Successive side-chain swaps in a nanobody directed at an OsmC family peroxiredoxin

The surface covered by the binder was mostly one face of a long helix, flanked by a residue from a second helix and a tryptophan on a neighboring strand. It belonged to an OsmC family peroxiredoxin from a Spirochaetales bacterium; proteins of this family help to detoxify organic peroxides. All structures and binding outcomes described here were computed, not measured. The binder was a nanobody, and residues are numbered sequentially along each chain as shown.

Target sequence: MSSKTHIKTVYGHGEDGQLINDTGATLPLGVSADRFSPYQMLLGALSYCLYSTHVSLAEKMSVEHTEVVIDVTGTKRDAKVSTLEHVMVDVVGKGVTDQKKFERAFEIATRYCSVFNTISQVAKIEWNISYE
Starting nanobody sequence: QVQLVESGGGSVQAGGSLRLSCAASGVIDRILSMGWFRQAPGKQREFVAAIFSGSGSTYYADSVKGRFTITRDNAKNTMYLQMDSLKPEDTAVYYCNAEVLGEDADVDDYWGQGTQVTVSS

Computed backbone of the complex, before any changes:
């Protein structure tokens, strides 16, 4: 059974606007320092999808963490249409109770994360995990 | 379904080297990691080394760190274990292992037939 996801964006003058979900939550859009660009939203969606999928799997494996930091860097093609070419996902796991199981959970997450698999149709995604 | 075929076992004197190989076939696109376990007579099977398919991260048992190196040739779907500075305590049957993603995010272990490594003093 397929599902649908819906959002609305609203703009005034220029590029500043808001992304609005069905319950009224908002995300500020624009070029200003306190707003998010299209690529920042795309990379943020990847980061959140990976973490959300990973934490569900890690919980089933009884692996805990105190904090996970994910830095995502995207590189566009040098082409007429600058589509995403390469993505680097740098993960830091803090207070991880079992690094090998944490790694396994992340490997599985890359297979099940829909945003990861959507982006991978056009870009190579690489990742690494370090621990503190 | 994944099939694993080990090779490269044998006898060597202490301080010597051996290289084990494990060729994988079948539904190899669902392999999450490959690795080696070993079992000496009268002991439980113990972890030796593993390598993850996506990240390439490697993990080693403390007893083999610095002496063993695991690698993978993705084009050949073959994993290798380079075993240097071998000790009599390394004598065991070595089993290739693959962690394979099943349905509903389950992970199934697949095993090779085992290859004997004997280290004489």
């Amino acid at each position: 059974m397929s599902s649908k996801t819906h959002i609305k964006t609203v703009y005034g003058h220029g590029e500043d606007g808001q992304l609005i979900n069905d319950t009224g939550a908002t995300l500020p859009l624009g070029v200003s320092a306190d707003r998010f660009s299209p690529y920042q939203m795309l990379l943020g969606a990847l980061s959140y999808c990976l973490y959300s999928t990973h934490v569900s799997l890690a919980e089933k494996m009884s692996v805990e963490h105190t904090e996970v930091v994910i830095d995502v860097t995207g590189t566009k093609r040098d082409a007429k249409v600058s589509t995403l070419e390469h993505v680097m996902v740098d993960v830091v796991g803090k207070g991880v109770t079992d690094q090998k199981k944490f790694e396994r959970a992340f490997e599985i997450a890359t297979r099940y994360c829909s945003v990861f698999n959507t982006i991978s149709q056009v870009a190579k995604i690489e990742w690494n995990i370090s621990y503190e | 379904q994944v099939q694993l075929v080990e090779s490269g076992g044998g006898s060597v004197q202490a301080g010597g080297s051996l290289r084990l190989s494990c060729a994988a076939s079948g539904v190899i696109d669902r392999i999450l990691s490959m690795g080696w376990f070993r079992q000496a007579p009268g002991k439980q099977r113990e972890f030796v080394a593993a390598i993850f398919s996506g990240s390439g991260s490697t993990y080693y048992a403390d007893s083999v760190k610095g002496r063993f190196t695991i690698t993978r040739d993705n084009a050949k779907n073959t994993m290798y274990l380079q075993m240097d500075s071998l000790k009599p305590e390394d004598t065991a049957v070595y089993y290739c292992n693959a962690e394979v993603l099943g349905e509903d995010a389950d992970v199934d272990d697949y095993w090779g037939q085992g290859t004997q490594v004997t280290v004489s003093s």

The target helix offered a mixed surface: positive Lys100, Arg104 and Arg111, negative Glu103 and Glu107, and the less polar Ile108 and Tyr112. Leu57 lay on the second helix and Trp127 on the strand. In the starting model, binder Phe52 (CDR2) lay across Lys100, Glu103, Arg104 and Glu107, while Leu32 (CDR1) and Leu101 (CDR3) covered the Ile108 end. Binder Glu99 (CDR3) formed a salt bridge with Arg104. Each trial below altered the baseline, meaning the best design up to that point.

Trial 1 made the swaps A50T/D104N, and the modelled interaction got stronger, so both were carried forward. Ala50, in CDR2, had only grazed target Lys100, and Thr50 made no lasting contact. In CDR3, residue 104 stayed at the edge of target Tyr112 as either Asp or Asn. These contacts did not explain the gain, and the two swaps were not separated.

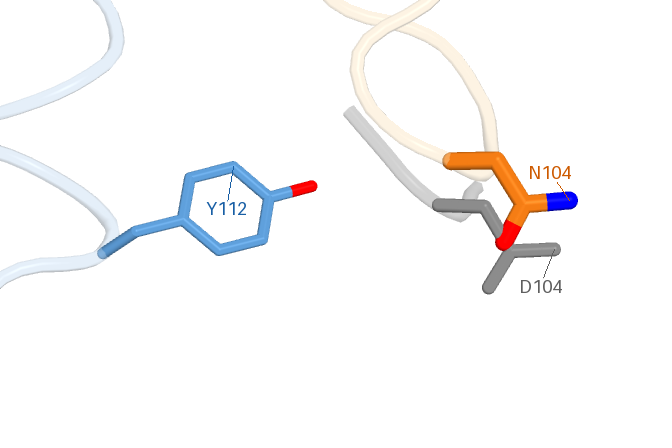
Close-up of D104N near target Tyr112, with the old side chain in gray, the new one in orange and the target's residues in blue. In every panel, a dashed line is a polar contact in that particular model; some don't hold up in repeat predictions, and the text doesn't count them.

Trial 2 tested N104D/A105P. The modelled interaction got weaker, and the baseline was kept. Both positions are in CDR3. Asp104 still only skirted target Tyr112, while Pro105 rested more fully on target Leu57 and Tyr112 than Ala105 had. More contact therefore did not bring a better prediction. Proline's rigidity may have strained the loop, but the return of Asp104 could also have contributed.

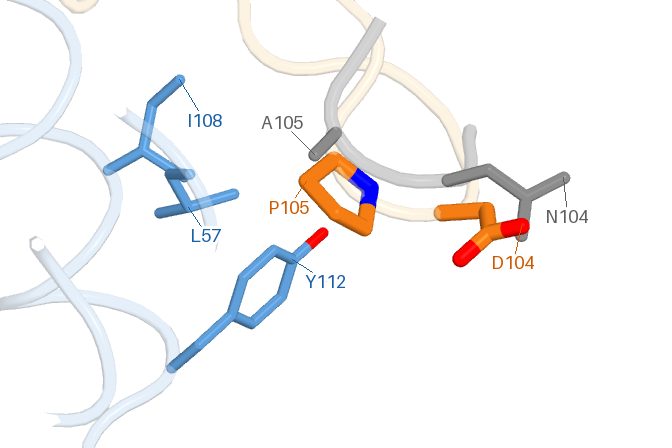
Close-up of A105P and N104D with target Leu57, Ile108 and Tyr112.

Trial 3 combined F52D/S53W, both in CDR2, and the modelled interaction got much weaker; neither swap was kept. Phe52 had covered target Lys100, Glu103, Arg104 and Glu107, and Ser53 had lightly touched Glu107 and Arg111. The variant had no reliable predicted placement, so its new contacts could not be read. Asp52 would have replaced a broad aromatic ring with a small negative group near two glutamates, a likely handicap, although bulky Trp53 may have added to the loss.

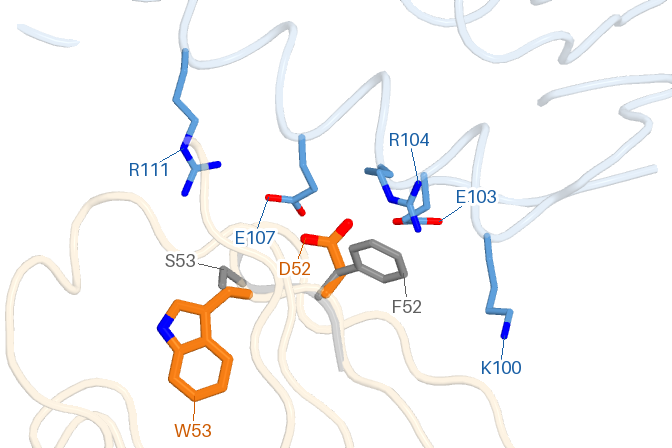
Close-up of F52D and S53W, laid onto the earlier design's pose, with target Lys100, Glu103, Arg104, Glu107 and Arg111.

Trial 4 paired L32T in CDR1 with L101D in CDR3. The modelled interaction got much weaker, and the baseline stood. Leu32 had lain against target Glu107, Ile108 and Arg111, and Leu101 against Ile108, Arg111 and Tyr112. With both replaced, the model no longer settled on a trustworthy pose. The probable reason is the loss of greasy surface over Ile108, but the trial could not apportion it between the two positions.

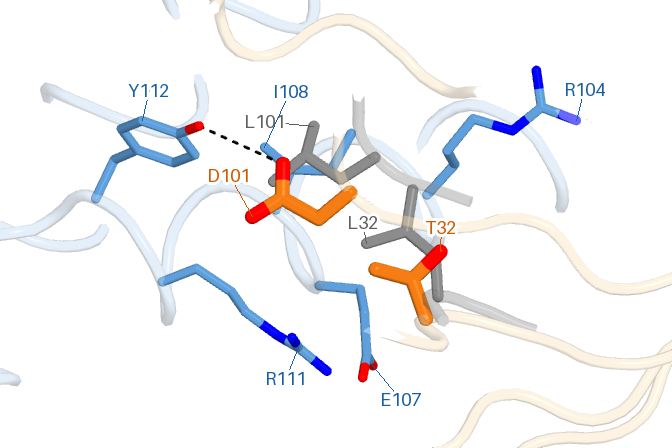
Close-up of L32T and L101D with target Arg104, Glu107, Ile108, Arg111 and Tyr112.

Trial 5 brought together G54M/E99W/L101Y, and the modelled interaction got much weaker, leaving the baseline unchanged. Gly54, in CDR2, had made a backbone hydrogen bond to target Glu107; in CDR3, Glu99 had formed the salt bridge with Arg104 and Leu101 had covered Ile108, Arg111 and Tyr112. The variant's placement was too uncertain to show what replaced them. Uncharged Trp99 could not have kept the salt bridge, which may be part of the reason.

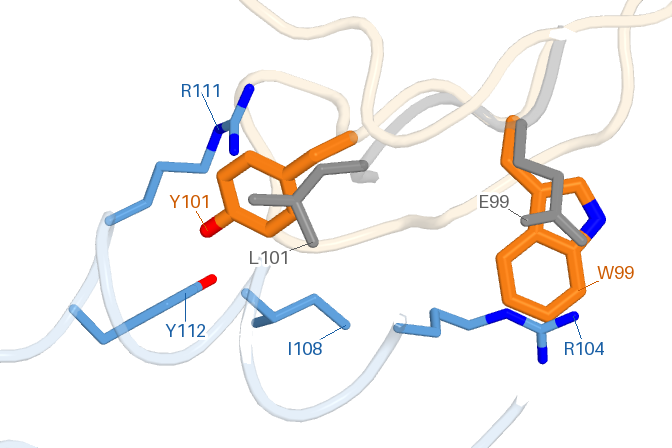
Close-up of L101Y and E99W, laid onto the earlier design's pose, with target Arg104, Ile108, Arg111 and Tyr112.

Trial 6 joined F52I/L101D/N104M. Again the modelled interaction got much weaker, and the baseline was retained. Phe52 and Leu101 had the broad contacts already described, whereas Asn104 only brushed target Tyr112. No dependable pose emerged. Ile52 would have stayed greasy but lacked the flat ring, and Asp101 would have put a charge beside Ile108; either could have hurt, and the trial did not tell them apart.

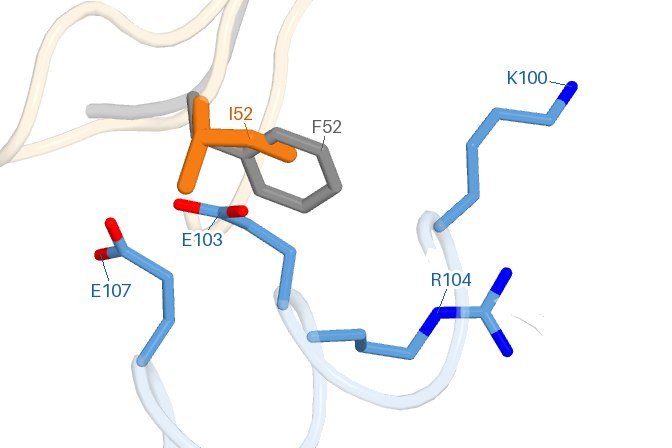
Close-up of F52I, laid onto the earlier design's pose, with target Lys100, Glu103, Arg104 and Glu107.

Trial 7 introduced I31L/Y59F, and the modelled interaction got stronger; both swaps joined the baseline. In CDR1, Leu31 kept the backbone hydrogen bond to target Arg111 that Ile31 had made. In CDR2, Tyr59 had rested on Gln99 and Lys100 and hydrogen-bonded to Glu103 and Tyr131. Phe59 gave up those hydrogen bonds but lay against Gln99, Lys100 and Glu103. Shedding a polar hydroxyl at a packed position may have helped, though I31L came with it.

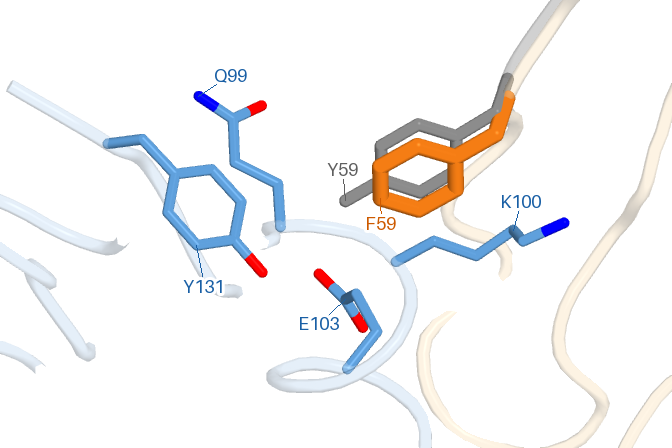
Close-up of Y59F with target Gln99, Lys100, Glu103 and Tyr131.

Trial 8 tried F59Y/N104G, and the modelled interaction got weaker, so the baseline did not move. Tyr59 kept the packing on target Gln99, Lys100 and Glu103, regained hydrogen bonds to Glu103 and Tyr131, and added one to the backbone of Gln99. Gly104 still only grazed Tyr112. The added hydrogen bonds evidently did not secure a better prediction. This agreed with trial 7 in favoring Phe59, but glycine's flexibility in CDR3 might equally have been to blame.

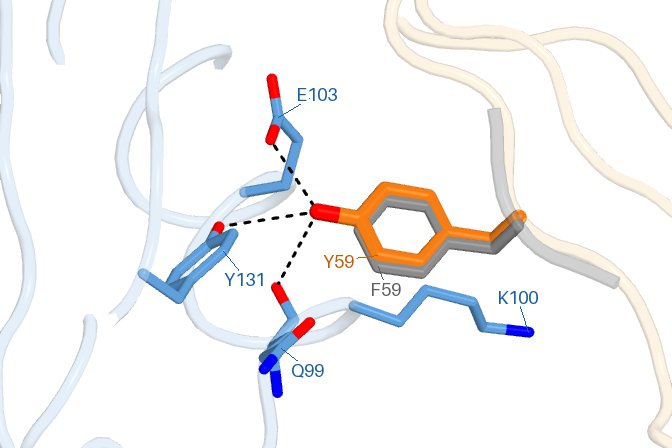
Close-up of F59Y with target Gln99, Lys100, Glu103 and Tyr131.

Trial 9 placed two acids at once, S55D/N104D. The modelled interaction got much weaker, and the swaps were dropped. Ser55, in CDR2, had hydrogen-bonded to target Glu103 and rested on Trp127, while Asn104 was peripheral, near Tyr112. The pose became unreliable. Repulsion between Asp55 and Glu103 is a plausible cause, with the share due to Asp104 unknown.

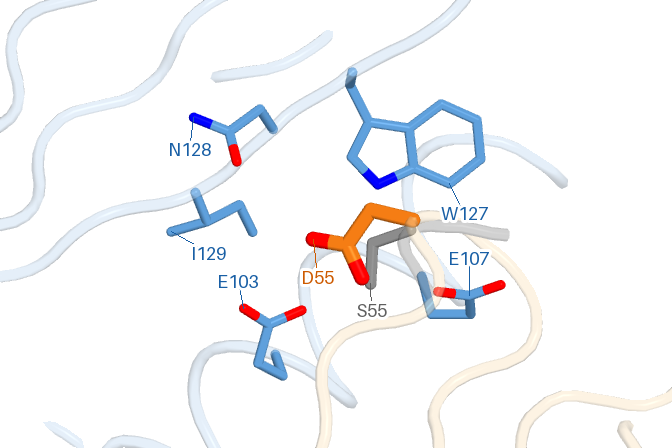
Close-up of S55D, laid onto the earlier design's pose, with target Glu103, Glu107, Trp127, Asn128 and Ile129.

Trial 10 made the milder-looking pair L31I/S55T, yet the modelled interaction got much weaker and the baseline held. Ile31 preserved the backbone hydrogen bond to target Arg111. Thr55 preserved the hydrogen bond to Glu103 and gained a backbone one to Glu107, but rested on Ile129 instead of Trp127. Threonine's extra bulk may have disturbed a tight fit; the listed contacts alone did not account for so large a drop.

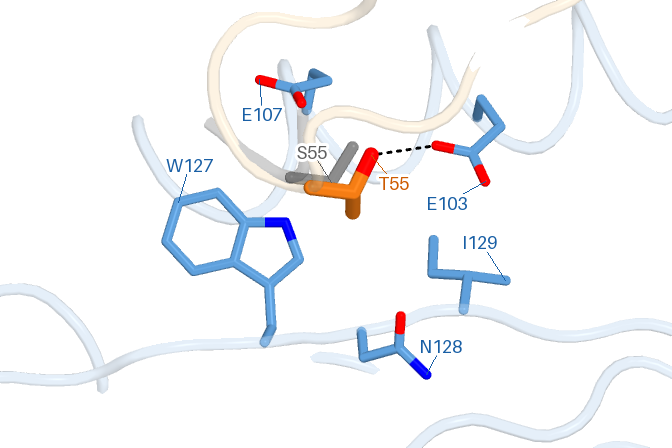
Close-up of S55T with target Glu103, Glu107, Trp127, Asn128 and Ile129.

Trial 11 changed three greasy positions together, L32F/F52V/L101Y, and the modelled interaction got much weaker. Nothing was carried forward. Leu32 had lain on target Glu107 and Ile108, Phe52 on Lys100, Glu103, Arg104 and Glu107, and Leu101 on Ile108, Arg111 and Tyr112. The variant could not be placed with confidence. Since all three replacements kept some nonpolar character, size and shape probably mattered as well as greasiness, but no single swap could be singled out.

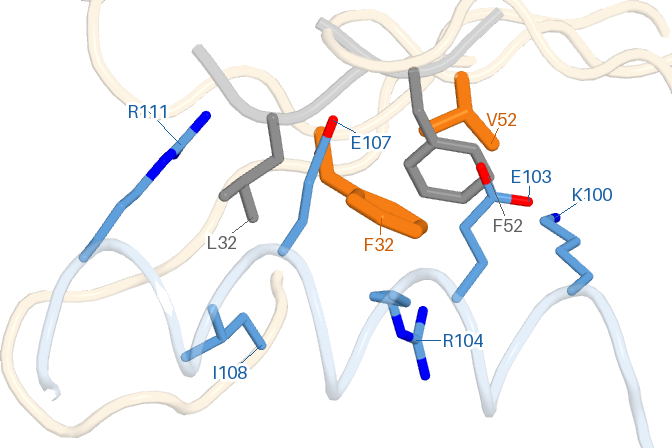
Close-up of F52V and L32F with target Lys100, Glu103, Arg104, Glu107, Ile108 and Arg111.

Trial 12 set L32Q beside G54V; the modelled interaction got much weaker, and the baseline remained. Leu32 had covered target Glu107 and Ile108, and Gly54 had supplied its backbone hydrogen bond to Glu107. Neither contact could be traced in the variant's uncertain pose. Polar Gln32 suited Ile108 poorly, and Val54 added bulk where glycine had none; both are possible causes.

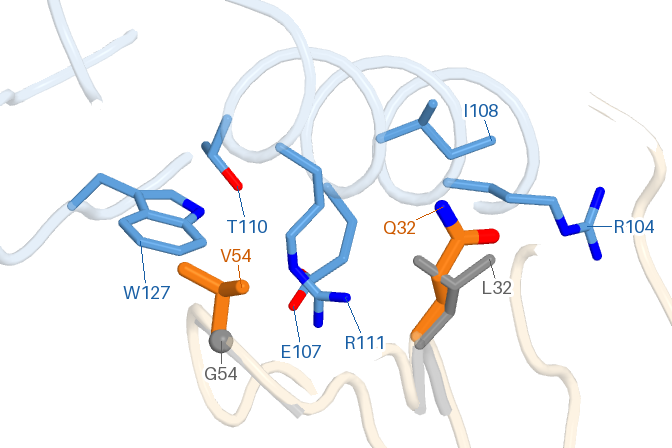
Close-up of L32Q and G54V, laid onto the earlier design's pose, with target Arg104, Glu107, Ile108, Thr110, Arg111 and Trp127.

Trial 13 combined S53R/S57A in CDR2 with V107Y in CDR3, and the modelled interaction got stronger; all three entered the baseline. Arg53 came close to target Arg111, a like-charge pairing unlikely to help by itself. Ala57 lost the hydrogen bond Ser57 had made to Glu103 but still rested on that residue. Val107 had only skimmed Arg104 and Ile108, whereas Tyr107 both hydrogen-bonded to Arg104 and lay against it. Elsewhere, binder Asp29 gained a backbone hydrogen bond to Arg111, and Glu99 now packed against Arg104. Tyr107 was the likeliest contributor, though it was not tested alone.

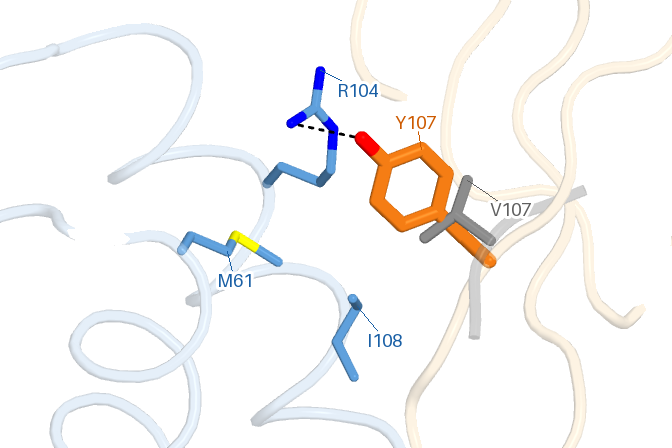
Close-up of V107Y with target Met61, Arg104 and Ile108.

Trial 14 tested F52V/N104V, and the modelled interaction got much weaker, so the baseline stayed put. Phe52 had spanned target Lys100, Glu103, Arg104 and Glu107; Asn104 had merely neared Tyr112. No credible pose was obtained. Val52 was probably too small to cover the same surface, although Val104 could not be excluded as a factor.

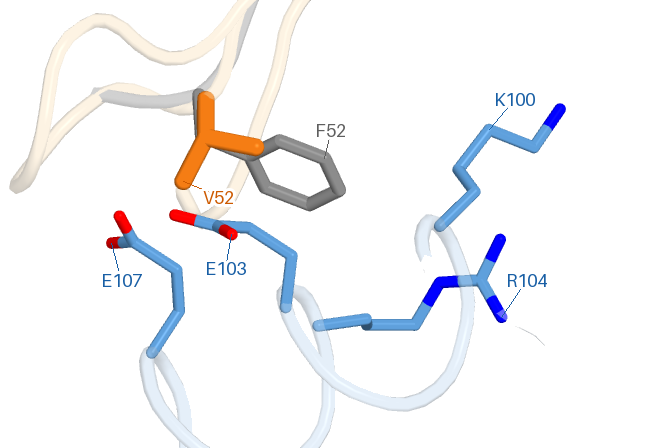
Close-up of F52V, laid onto the earlier design's pose, with target Lys100, Glu103, Arg104 and Glu107.

Trial 15 put L32M/F59Y/Y107D into one variant. The modelled interaction got much weaker, and the baseline was left as it was. Leu32 had covered target Glu107 and Ile108, Phe59 had lain on Gln99, Lys100 and Glu103, and Tyr107 had both packed on and hydrogen-bonded to Arg104. The new pose was not trustworthy. Asp107 had a charge opposite to that of Arg104 but no aromatic ring to lay against it, which may have contributed; the three effects remained entangled.

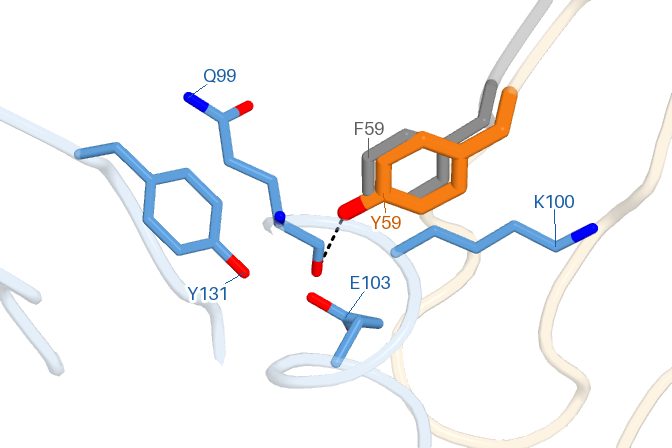
Close-up of F59Y with target Gln99, Lys100, Glu103 and Tyr131.

The best design overall was therefore the baseline set in trial 13, carrying A50T/D104N, I31L/Y59F and S53R/S57A/V107Y. Its modelled interaction was much stronger than that of the starting nanobody, and its predicted interface was moderately confident.

Final nanobody sequence: QVQLVESGGGSVQAGGSLRLSCAASGVIDRLLSMGWFRQAPGKQREFVATIFRGSGATFYADSVKGRFTITRDNAKNTMYLQMDSLKPEDTAVYYCNAEVLGENADYDDYWGQGTQVTVSS

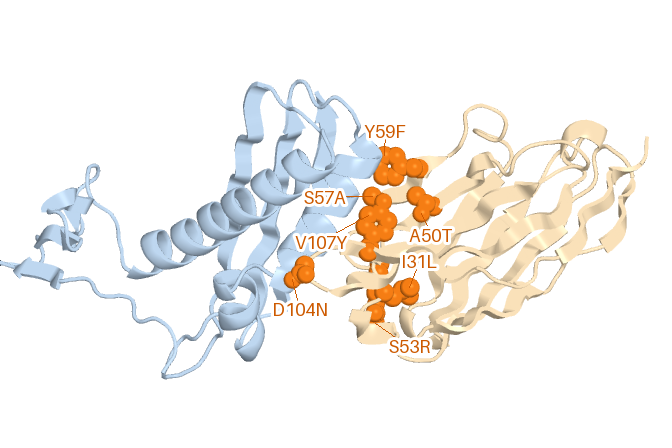
The whole final complex, with the target in pale blue, the binder in pale orange and the side chains that differ from the start as orange spheres.

Taken together, the predictions favored a binder that laid greasy side chains along the target helix and reserved polar groups for a few defined partners. Phe52 appeared central over Lys100, Glu103, Arg104 and Glu107: Asp, Ile and Val there all accompanied large predicted losses. Leu32 and Leu101 covered the Ile108 end, and neither polar nor other nonpolar replacements were tolerated in the combinations tried. Position 59 favored Phe over Tyr throughout, even when Tyr made more hydrogen bonds. Small residues suited positions 54 and 55, where Gly54 offered its backbone to Glu107 and Ser55 bonded to Glu103; bulk at either, or an acid at 55, was best avoided. Facing Arg104, the predictions favored Glu99 for its charge and Tyr107 for its ring and hydrogen bond. At the edge, Asn104 and Ala105 were the safer choices, with less certainty about why. Most of these swaps were tested in company, so each lesson is a predicted tendency that single-swap comparisons would still need to confirm.